Target, a 4'-phosphopantetheinyl transferase family protein from Micrococcaceae, numbered from the first residue shown: MTIVHWAVAAPPDEAELALLTAAELRRLSRLRMTGDRARFATATVLTKRAVAAELGIEPRSVELDRRCEHCGADHGRPRVPGSGLHLSIAHAGDVAGVAITRAGRIGLDVEPEAGGGVRDVAAQLLGDGERAATPADLLRYWVRKEALVKATGDGIGIGLRDVVVSAPQEPPRLISYLGRHLRARTVDLACRAGYLASVAVLTDHEVLVREEWSTR
Starting binder, a nanobody, numbered sequentially along the chain shown: QVQLQESGGGLVQAGGSLRLSCAASGRIYRINSMGWYRQAPGKERELVATISILGRKDYADSVRGRFTIARDNAKNTVYLQMNSLNPEDTAVYYCNAQIKYPAADDEEDYWGQGTQVTVSS

Computed backbone of the complex, before any changes:
Amino acid sequence: MTIVHWAVAAPPDEAELALLTAAELRRLSRLRMTGDRARFATATVLTKRAVAAELGIEPRSVELDRRCEHCGADHGRPRVPGSGLHLSIAHAGDVAGVAITRAGRIGLDVEPEAGGGVRDVAAQLLGDGERAATPADLLRYWVRKEALVKATGDGIGIGLRDVVVSAPQEPPRLISYLGRHLRARTVDLACRAGYLASVAVLTDHEVLVREEWSTR
Amino acid sequence: QVQLQESGGGLVQAGGSLRLSCAASGRIYRINSMGWYRQAPGKERELVATISILGRKDYADSVRGRFTIARDNAKNTVYLQMNSLNPEDTAVYYCNAQIKYPAADDEEDYWGQGTQVTVSS
Repeated sequence: MTIVHWAVAAPPDEAELALLTAAELRRLSRLRMTGDRARFATATVLTKRAVAAELGIEPRSVELDRRCEHCGADHGRPRVPGSGLHLSIAHAGDVAGVAITRAGRIGLDVEPEAGGGVRDVAAQLLGDGERAATPADLLRYWVRKEALVKATGDGIGIGLRDVVVSAPQEPPRLISYLGRHLRARTVDLACRAGYLASVAVLTDHEVLVREEWSTR
Repeated sequence: QVQLQESGGGLVQAGGSLRLSCAASGRIYRINSMGWYRQAPGKERELVATISILGRKDYADSVRGRFTIARDNAKNTVYLQMNSLNPEDTAVYYCNAQIKYPAADDEEDYWGQGTQVTVSS
């Protein structure tokens, strides 16, 4: 079972701030925009509560390891060492989310439909043979490919042309990853009206996904 | 380590134009958002314009219609075209980037050293 938890991003209250570690509070203080602070705080609280539920512990007892695999700095994928859990956090607009699974490495991405600028990146996004008729098609490619790249951990700026996926109107499927085969499952997510979202899990097993909305 | 290098500042007469550039270099994987902030003496740093990797642009009301932000994703570079400048636009302009590292689910903010823009009457 893979669960994707969603919440509306909002300025954190005192109870939510109490769940953050000193390092997380320092990270929060470096964010200059109110929206970025709301998204980070909401996503972190949501993640701690989701992990706490999976492990049967108190949310304040959850410690997230964000150490980067490449440089050691505090900007890496959140992990809970020794738990068997795989996590991915995404946020955009007024939404924050965390995907949790035991099935394999996981990547979550979400983007609002509004804004219309995705056409400007089409040349860096679409590989040979991929076609998009509308901005919504382009955004569907974007979120599917971003979820896959987050799952692998490769992270590749605008180099998404080499992550080839099925057409937006087709069931989501990875066709080629950087010129090679990769065992992955992709699922399109509902999230809420006005957003496109996708989750990817590095596994060759069927992935059942449940989406849940948190109340404050 | 990531570095942001601004250029294009200077002295210009009211009604004139300037174009700012900011290039990001170092160990950069993806820049989700780039933008410009400014700080006049004795004032707080304020947003001027931002542009996301997906091309979504936002402008402060005071510059809307006069300033245009653009980015070149291949070069990790953001530009600010400033037209119809007035003395109130005088400030140090700072580049900002929200940079995503490999395997990271979140971004970090990075700031340039600033470039002075002075608009004389």

Every structure and every effect described here is computed, resting on how a structure prediction model rates the interface, and none of it has been measured.

## Variant 1: p.Leu54Gln

The baseline is the starting nanobody. The edit is p.Leu54Gln, in CDR2. Leu54 packs against the target's Glu111 and Trp142, and its backbone hydrogen-bonds with the backbone of the target's Val118.

This edit is predicted to weaken binding, so the baseline stays as it is. Gln54 keeps the backbone pairing with Val118, touches Val118 and Trp142, and adds a hydrogen bond to Glu111. Elsewhere, the binder's Arg30 loses its packing on Gly157 and Ile53 its packing on Ile158. A likely reason is that a polar side chain suits the surface of Trp142 less well than a greasy one, and the new hydrogen bond does not make up for it.

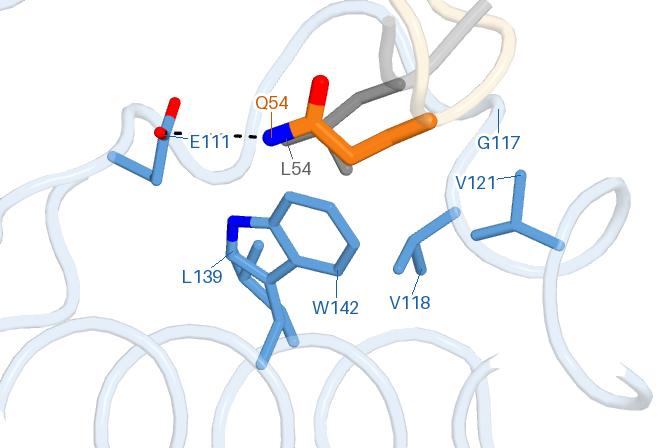
p.Leu54Gln in close-up, with the old side chain in gray, the new one in orange and the target's Glu111, Gly117, Val118, Val121, Leu139 and Trp142 in blue. The close-ups each come from a single predicted structure, whose polar contacts are dashed; the text counts only contacts that most of the models share.

## Variant 2: p.Leu54Tyr with p.Asp105Gly

Two edits arrive together. Leu54 has the contacts just described. Asp105, in CDR3, packs on the target's Pro78, Ser88 and Ile89, hydrogen-bonds to Ser88 and to the backbone of Ile89, and forms a salt bridge with Lys150.

Predicted affinity decreases sharply, and neither edit is kept. The model no longer places the binder reliably, so there are no new contacts to interpret. Glycine cannot replace the charge that Asp105 offers Lys150, which probably contributes, but the pair does not show how much of the loss belongs to each edit.

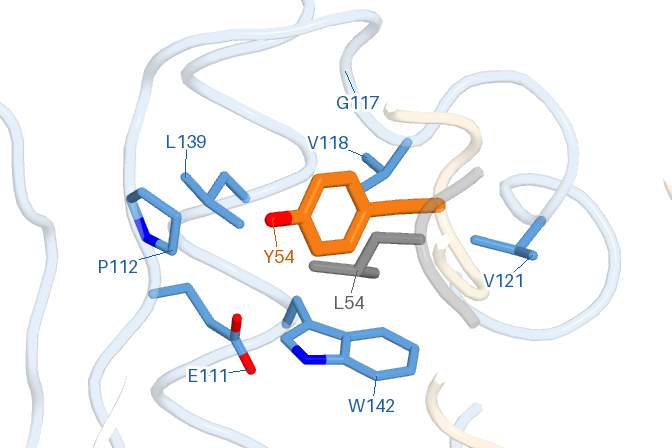
p.Leu54Tyr in close-up, with the target's Glu111, Pro112, Gly117, Val118, Val121, Leu139 and Trp142.

## Variant 3: p.Arg56Ile

Arg56 is in CDR2, near Leu54. Its side chain hydrogen-bonds to the backbone of the target's Ala114 and packs on Gly115. The edit swaps this long, charged residue for a branched, greasy one.

The predicted effect on binding is close to nil. With nothing gained, the baseline keeps Arg56. Ile56 makes only marginal contact with Ala114. Around it, the binder's Arg30 moves its packing from Gly157 to Ile156, Arg45 now packs on Arg32, and Ile53 loses Ile158. The lost hydrogen bond seems to matter little here, perhaps because these small rearrangements offset it.

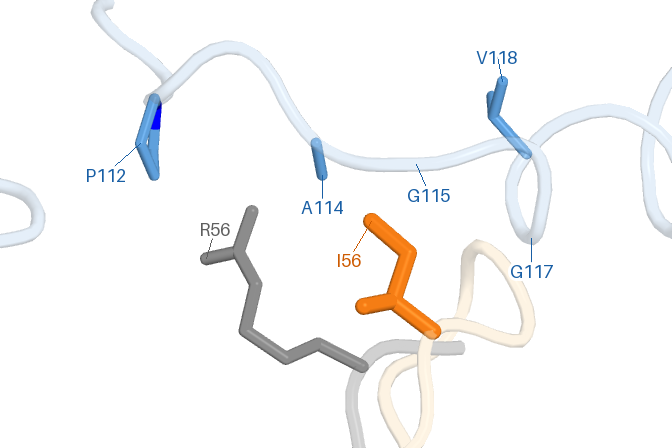
p.Arg56Ile in close-up, with the target's Pro112, Ala114, Gly115, Gly117 and Val118.

## Variant 4: p.Tyr101Asn

Tyr101 is in CDR3, where its ring packs on the target's His75. The edit replaces the ring with a small polar amide.

The change is expected to hurt binding, and Tyr101 stays. Asn101 still rests on His75, but the surroundings alter: the binder's Gln98 loses its hydrogen bond to Asp36, Ile53 loses Ile158, and Asp105 trades Pro78 for Arg77. The likeliest reason is that asparagine has no aromatic ring to set against the histidine.

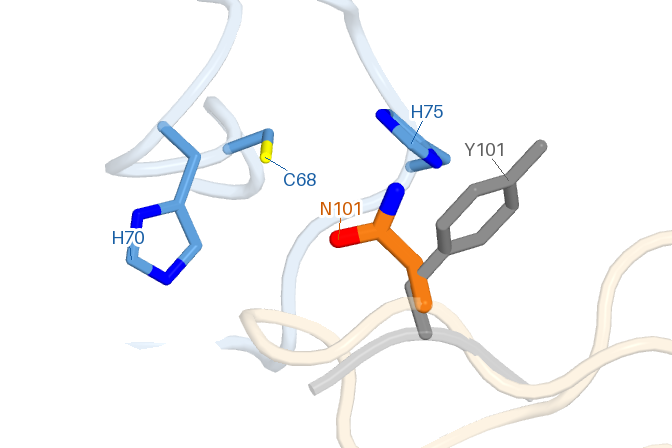
p.Tyr101Asn in close-up, with the target's Cys68, His70 and His75.

## Variant 5: p.Glu107Thr

Glu107, also in CDR3, meets the target through its own backbone, which hydrogen-bonds to Arg27. Its side chain makes no listed contact. The edit exchanges an acidic side chain for a smaller, neutral one.

This edit is predicted to strengthen binding, and p.Glu107Thr joins the baseline. Thr107 makes the same backbone hydrogen bond to Arg27. The only other changes are losses: the binder's Arg30 from Gly157, and Ile53 from Ile158. The contacts therefore don't explain the gain.

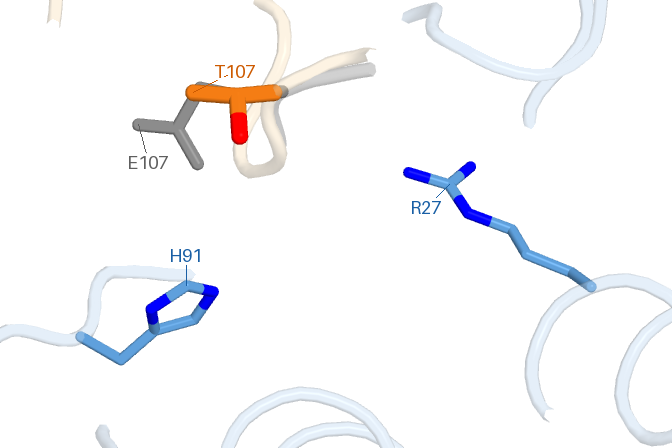
p.Glu107Thr in close-up, with the target's Arg27 and His91.

## Variant 6: p.Ala103Asn with p.Asp106Gly

Both edits are in CDR3, on the baseline that now carries Thr107. Ala103 packs on the target's Arg77. Asp106 packs on Arg27 and hydrogen-bonds to His91.

Together the edits are predicted to weaken binding, and neither is carried forward. Asn103 still packs on Arg77, while Gly106 is left with only slight contact to Arg27 and His75. The whole binder also shifts: its Tyr29 loses Ile156, Tyr37 loses Met33, and Asp105 loses its hydrogen bond to Ser88. Removing the side chain at 106 is a plausible cause, though the pair cannot prove it.

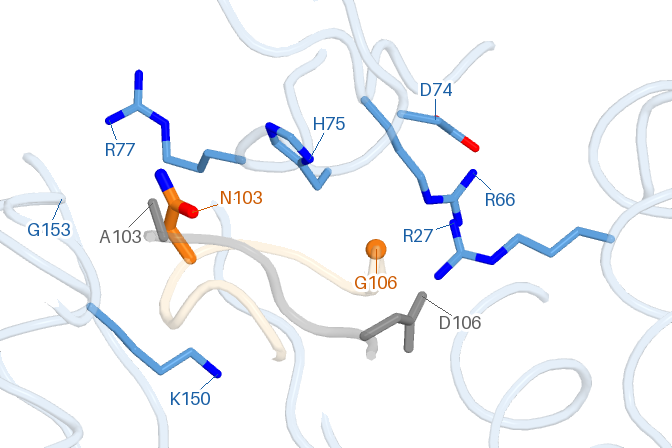
p.Ala103Asn and p.Asp106Gly in close-up, with the target's Arg27, Arg66, Asp74, His75, Arg77, Lys150 and Gly153.

## Variant 7: p.Leu54Pro, p.Tyr101Leu, p.Asp106Thr and p.Glu108Ile

Four edits span CDR2 and CDR3. In the baseline, Leu54 packs on the target's Glu111, Val118 and Trp142. Tyr101 packs on His75, Asp106 packs on Arg27 and hydrogen-bonds to His91, and Glu108 has only slight contact with His75.

Binding is predicted to be far weaker, and the baseline is unchanged. The model finds no placement worth trusting, so the new residues' contacts cannot be read. Two acidic side chains facing a basic surface are gone, which may well hurt, but four simultaneous edits leave the blame unassigned.

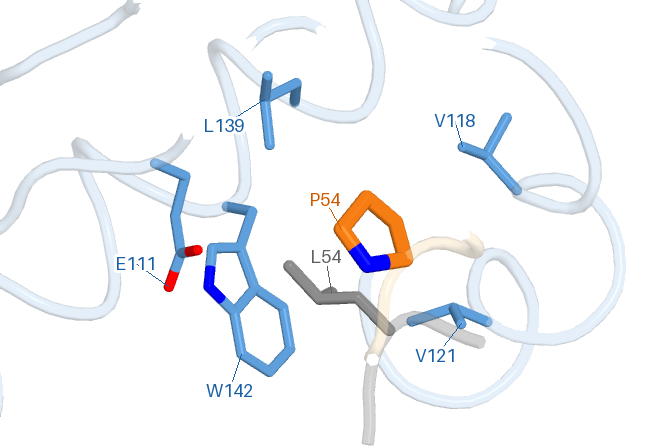
p.Leu54Pro in close-up, with the target's Glu111, Val118, Val121, Leu139 and Trp142.

## Variant 8: p.Ile28Trp, p.Arg30Thr, p.Leu54Phe and p.Asp106Tyr

Ile28 and Arg30 are in CDR1. Ile28 just reaches the target's Ile156, while Arg30 forms a salt bridge with Glu146 and packs on Ile156. Leu54 and Asp106 have the contacts given for the previous variant.

As a set, these edits are expected to hurt binding, and none is kept. Trp28 and Thr30 have no lasting contact with the target, and Phe54 retains only Trp142. Tyr106 does better locally, packing on Arg27, Phe40 and Arg66 and hydrogen-bonding to the backbone of Asp74. The binder's Asp105 gains a salt bridge with Arg66, but Tyr29 loses Ile156 and Arg56 loses its contacts with Pro112. Threonine's lack of charge, which ends the pairing with Glu146, is one probable cost among several.

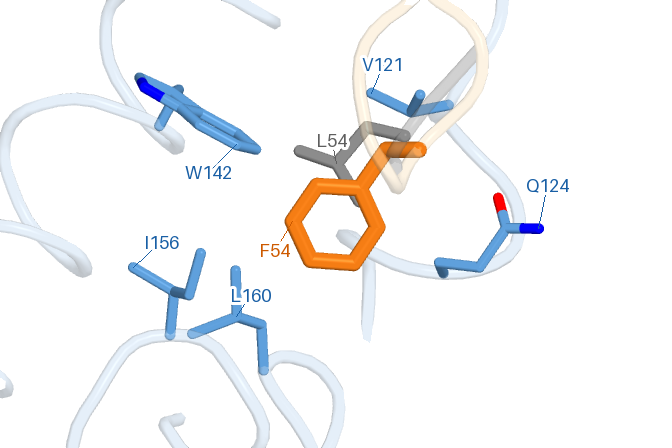
p.Leu54Phe in close-up, the old binder laid onto the new pose, with the target's Val121, Gln124, Trp142, Ile156 and Leu160.

## Variant 9: p.Tyr101Leu

This single edit returns to CDR3 and to the Tyr101 ring that packs on the target's His75. Leucine is greasy too, but it is not aromatic.

Predicted affinity falls a long way, and Tyr101 remains. Leu101 still packs on His75. Nearby in CDR3, Pro102 loses Gly155, Asp105 its hydrogen bond to Ser88, and Asp106 its hydrogen bond to His91. In CDR2, Leu54 gains a backbone pairing with Gly117. Asparagine and leucine both lose here, which suggests that this spot calls for a ring, not simply for a greasy side chain.

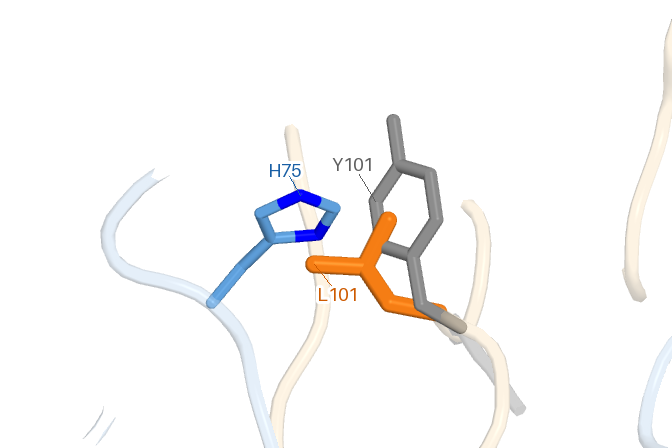
p.Tyr101Leu in close-up, with the target's His75.

## Variant 10: p.Tyr101Asn with p.Glu108Asp

Tyr101 packs on the target's His75, and Glu108 makes slight contact with the same histidine. The second edit keeps the negative charge but shortens the side chain.

The pair is predicted to weaken binding, so both original residues stay. Asn101 packs on His75 and now hydrogen-bonds to it. Asp108 forms a salt bridge with Arg27 and a hydrogen bond to His75. Against this, the binder's Arg56 loses its contacts with Pro112 and its hydrogen bond to the Ala114 backbone. Since p.Tyr101Asn also does worse by itself, the missing ring is a reasonable suspect, and the new salt bridge does not rescue the design.

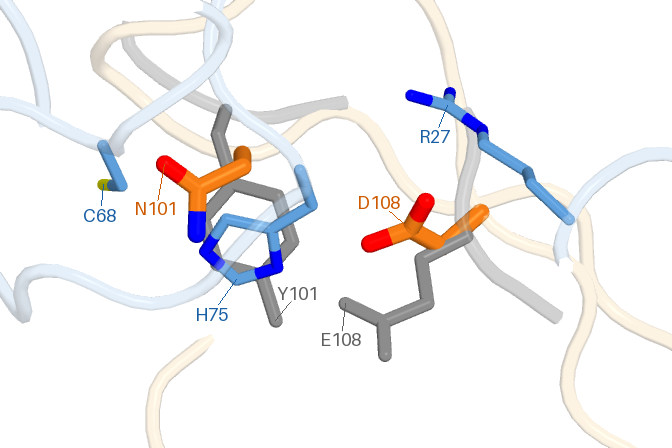
p.Glu108Asp and p.Tyr101Asn in close-up, with the target's Arg27, Cys68 and His75.

## Variant 11: p.Ala104Ser with p.Glu108Asp

Both positions are in CDR3. Ala104 lightly touches the target's His75, Gly76 and Lys150, and Glu108 lightly touches His75. This time Tyr101 is left alone.

The pair is expected to help binding, and both edits enter the baseline alongside Thr107. Ser104 has the same light contacts as alanine, whereas Asp108 forms a salt bridge with Arg27. The binder's Arg30 gains a hydrogen bond to the backbone of Gly157, and Ile53 packs on Ile158. Asp105 and Asp106 give up some hydrogen bonds. The acid-to-arginine pairing at 108 is the most visible candidate for the gain, but the two edits are not separated.

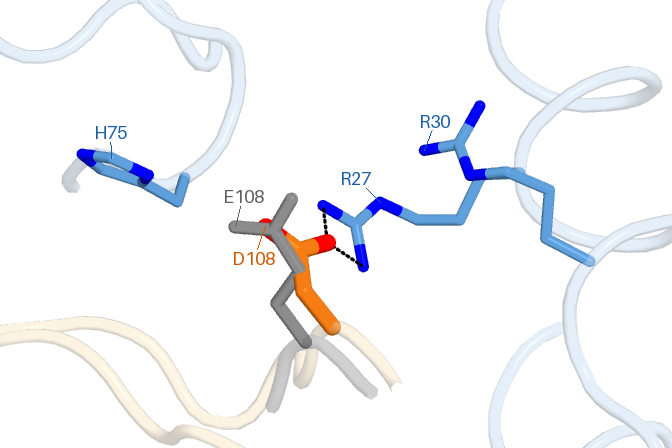
p.Glu108Asp in close-up, with the target's Arg27, Arg30 and His75.

## Variant 12: p.Arg56Tyr with p.Ser104Tyr

In the current baseline, Arg56 is busier than at the start. It has a salt bridge with the target's Glu111, hydrogen bonds to the backbone of Pro112 and Ala114, and packing on Pro112 and Gly115. Ser104 has light contact with His75, Gly76 and Lys150.

The predicted loss is large, and neither tyrosine is kept. Tyr56 packs only on Ala114. Tyr104 looks productive, with hydrogen bonds to Arg27 and Arg66 and packing on both arginines, His75 and Gly76. Yet the binder's Asp106 loses its salt bridge with Arg66, and Lys100 its salt bridge with Glu146. Perhaps the bulk of Tyr104 displaces better partners, though the edit at 56 may share the blame.

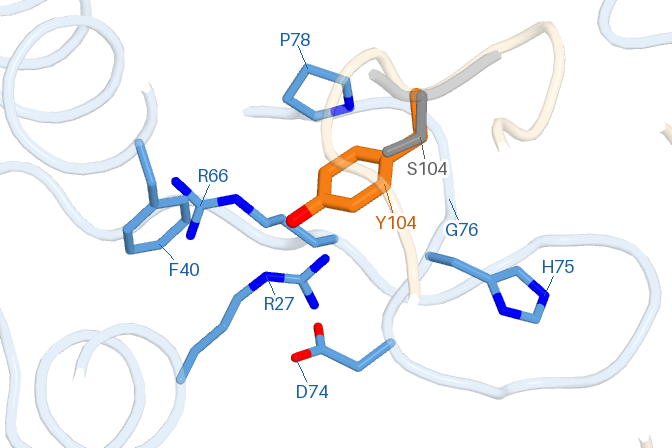
p.Ser104Tyr in close-up, with the target's Arg27, Phe40, Arg66, Asp74, His75, Gly76 and Pro78.

## Variant 13: p.Arg30Gly with p.Asp108Glu

Arg30, in CDR1, forms a salt bridge with the target's Glu146, hydrogen-bonds to the backbone of Gly157 and packs on that glycine. Asp108 holds its salt bridge with Arg27. The second edit restores the starting residue.

These edits together are predicted to weaken binding, so Arg30 and Asp108 stay. Gly30 hardly reaches Ile156, and Glu108 has only slight contact with Arg27. The binder shifts: Tyr29 loses Gly155, Ile53 loses Ile158 and Gln98 loses Asp36, while Asp105 gains a salt bridge with Arg66. The loss of two charge pairings probably matters, in proportions that remain unknown.

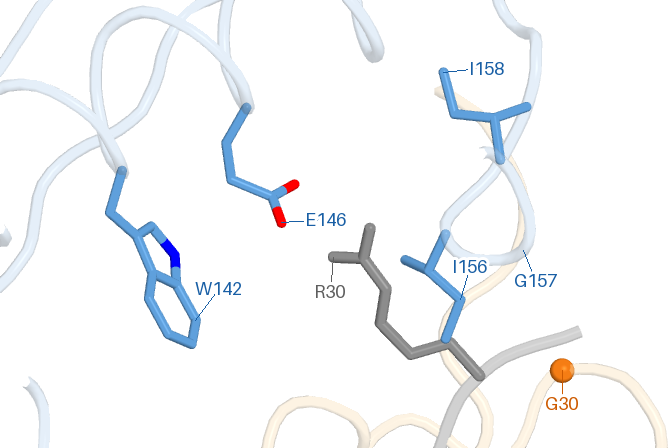
p.Arg30Gly in close-up, with the target's Trp142, Glu146, Ile156, Gly157 and Ile158.

## Variant 14: p.Asp105Thr

Here Asp105 is edited alone. It packs on the target's Ile89, Ala90 and His91, hydrogen-bonds to the backbone of His91, and pairs with Lys150. It also sits near a like charge, the target's own Asp109.

The edit is predicted to weaken binding, and Asp105 stays. Thr105 keeps the packing and hydrogen-bonds to Lys150 and to the backbone of Ile89 and Ala90. Elsewhere, the binder's Lys100 loses its salt bridge with Glu146 and Arg30 its hydrogen bond to Gly157. Threonine is neutral, so a hydrogen bond replaces the salt bridge with Lys150, and that is the likely weakness.

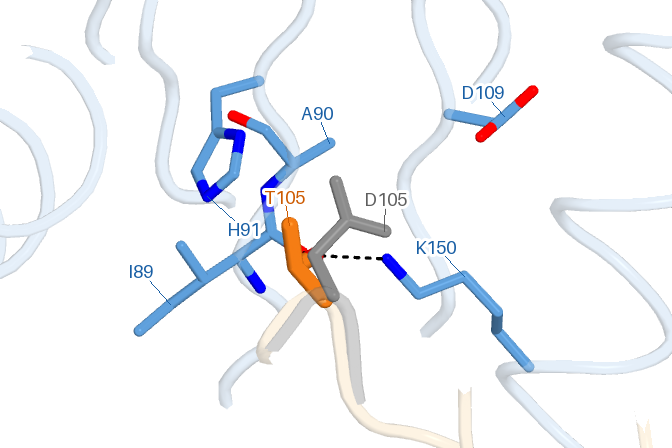
p.Asp105Thr in close-up, with the target's Ile89, Ala90, His91, Asp109 and Lys150.

## Variant 15: p.Pro102Ser

Pro102, in CDR3, packs on the target's Gly153 and Gly155. The edit puts a smaller, polar side chain in its place.

Predicted affinity decreases, and the proline is retained. Ser102 has only light contact with Gly153, Asp154 and Gly155. The binder's Arg30 loses its hydrogen bond to Gly157 and Tyr37 its packing on Met33. Serine probably offers too little nonpolar surface to cover this glycine-rich loop.

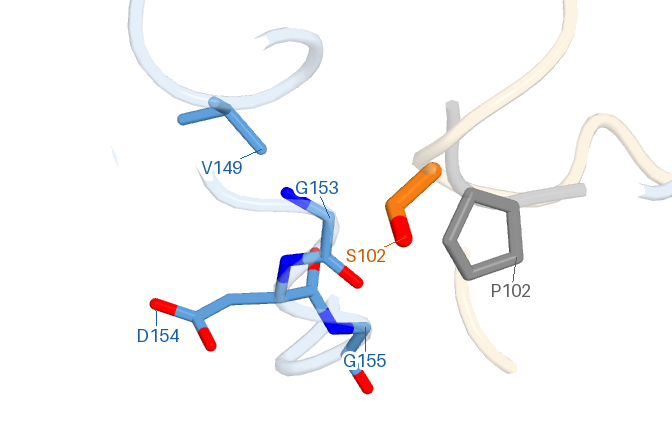
p.Pro102Ser in close-up, with the target's Val149, Gly153, Asp154 and Gly155.

## Variant 16: p.Ile31Val, p.Tyr101Phe, p.Ala103Gly and p.Asp106Leu

Ile31, in CDR1, has no lasting contact with the target. The other three edits are in CDR3: Tyr101 packs on His75, Ala103 packs on Arg77, and Asp106 packs on Arg27 and Phe40 and forms a salt bridge with Arg66.

The set is predicted to strengthen binding, and all four edits join the baseline. Val31 still makes no lasting contact, Phe101 keeps its ring on His75, and Gly103 has only light contacts. Leu106 packs on Arg27, Phe40, Arg66 and His75. The binder's Asp105 now forms the salt bridge with Arg66, and Ser104 hydrogen-bonds to the backbone of His75 and Gly76. Leucine's greasy surface plausibly suits Phe40, with Asp105 supplying the charge, but no single edit can claim the gain.

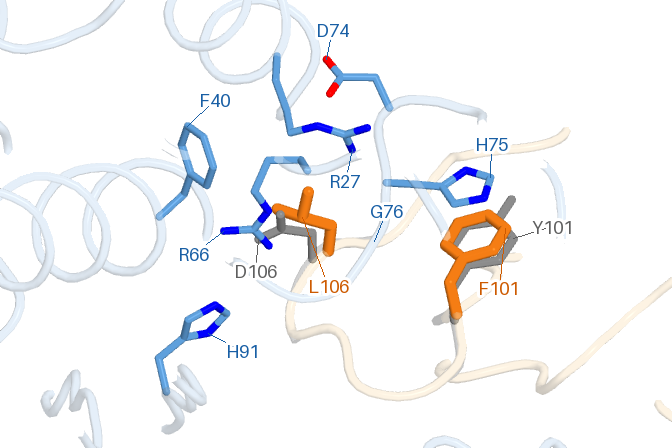
p.Asp106Leu and p.Tyr101Phe in close-up, with the target's Arg27, Phe40, Arg66, Asp74, His75, Gly76 and His91.

## Variant 17: p.Gln98Lys, p.Phe101Pro, p.Ser104Gly and p.Thr107Glu

All four edits are in CDR3. Gln98 lies lightly against the target's Asp36, Phe101 packs on His75, and Ser104 hydrogen-bonds to the backbone of His75 and Gly76 while packing on Gly76. Thr107 makes its backbone hydrogen bond to Arg27.

The combination is expected to hurt binding, and the baseline holds. Lys98 gets no closer to Asp36, Pro101 still packs on His75, and Glu107 keeps the backbone hydrogen bond. Gly104 loses both of serine's hydrogen bonds, as it has no side chain to make them. That and the missing ring at 101 are likely costs, but they cannot be weighed separately.

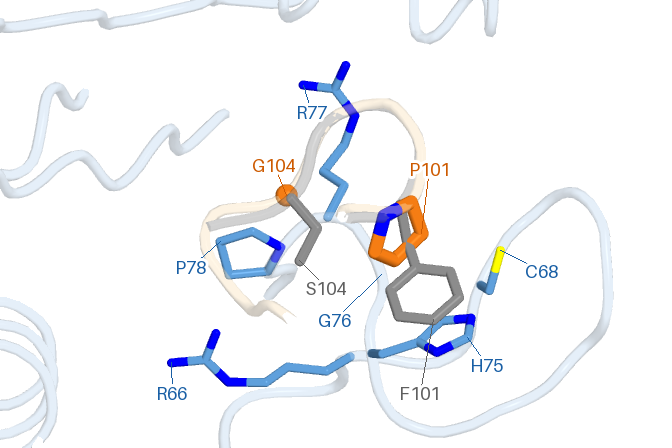
p.Ser104Gly and p.Phe101Pro in close-up, with the target's Arg66, Cys68, His75, Gly76, Arg77 and Pro78.

## What this target wants from a binder

The best design is the baseline after p.Ile31Val, p.Tyr101Phe, p.Ala103Gly and p.Asp106Leu, which also carries p.Ala104Ser, p.Glu107Thr and p.Glu108Asp. It is predicted to bind far more strongly than the starting nanobody.

Final design: QVQLQESGGGLVQAGGSLRLSCAASGRIYRVNSMGWYRQAPGKERELVATISILGRKDYADSVRGRFTIARDNAKNTVYLQMNSLNPEDTAVYYCNAQIKFPGSDLTDDYWGQGTQVTVSS

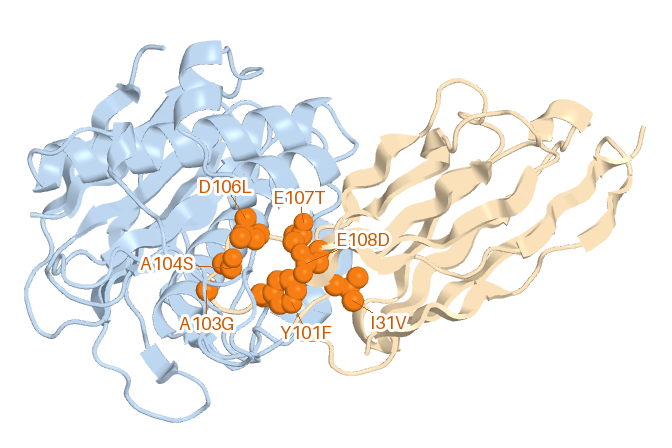
The whole final complex, with the target in pale blue, the binder in pale orange and the side chains that differ from the start as orange spheres.

In CDR3, the predictions favor an aromatic ring at 101 against the target's His75: asparagine and leucine each lose alone, while phenylalanine appears in a set that gains. They favor proline at 102, over the loop around Gly153 and Gly155, and an acid at 105, facing Lys150 and Arg66. Aspartate at 108 can pair with Arg27, and leucine at 106 can cover Phe40 and its neighbors, though both gains came in company. A small serine at 104 looks suitable, with tyrosine and glycine there appearing only in losing combinations. Threonine at 107 is favored over glutamate, for reasons the contacts do not reveal.

In CDR1 and CDR2, leucine at 54 suits Trp142 better than glutamine, and no combination that replaces it does well. Arginine at 30 pairs with Glu146, and both combinations that remove it lose. Ile53 packs on Trp142 and Ile158 but was never edited. Position 56 is more forgiving: isoleucine costs almost nothing in the starting design, although Arg56 makes more contacts later.

What to avoid, on these predictions, is removing the ring at 101, neutralizing the acid at 105, or putting a polar side chain at 54 or 102. A new hydrogen bond is no guarantee either, since several losing variants gain one.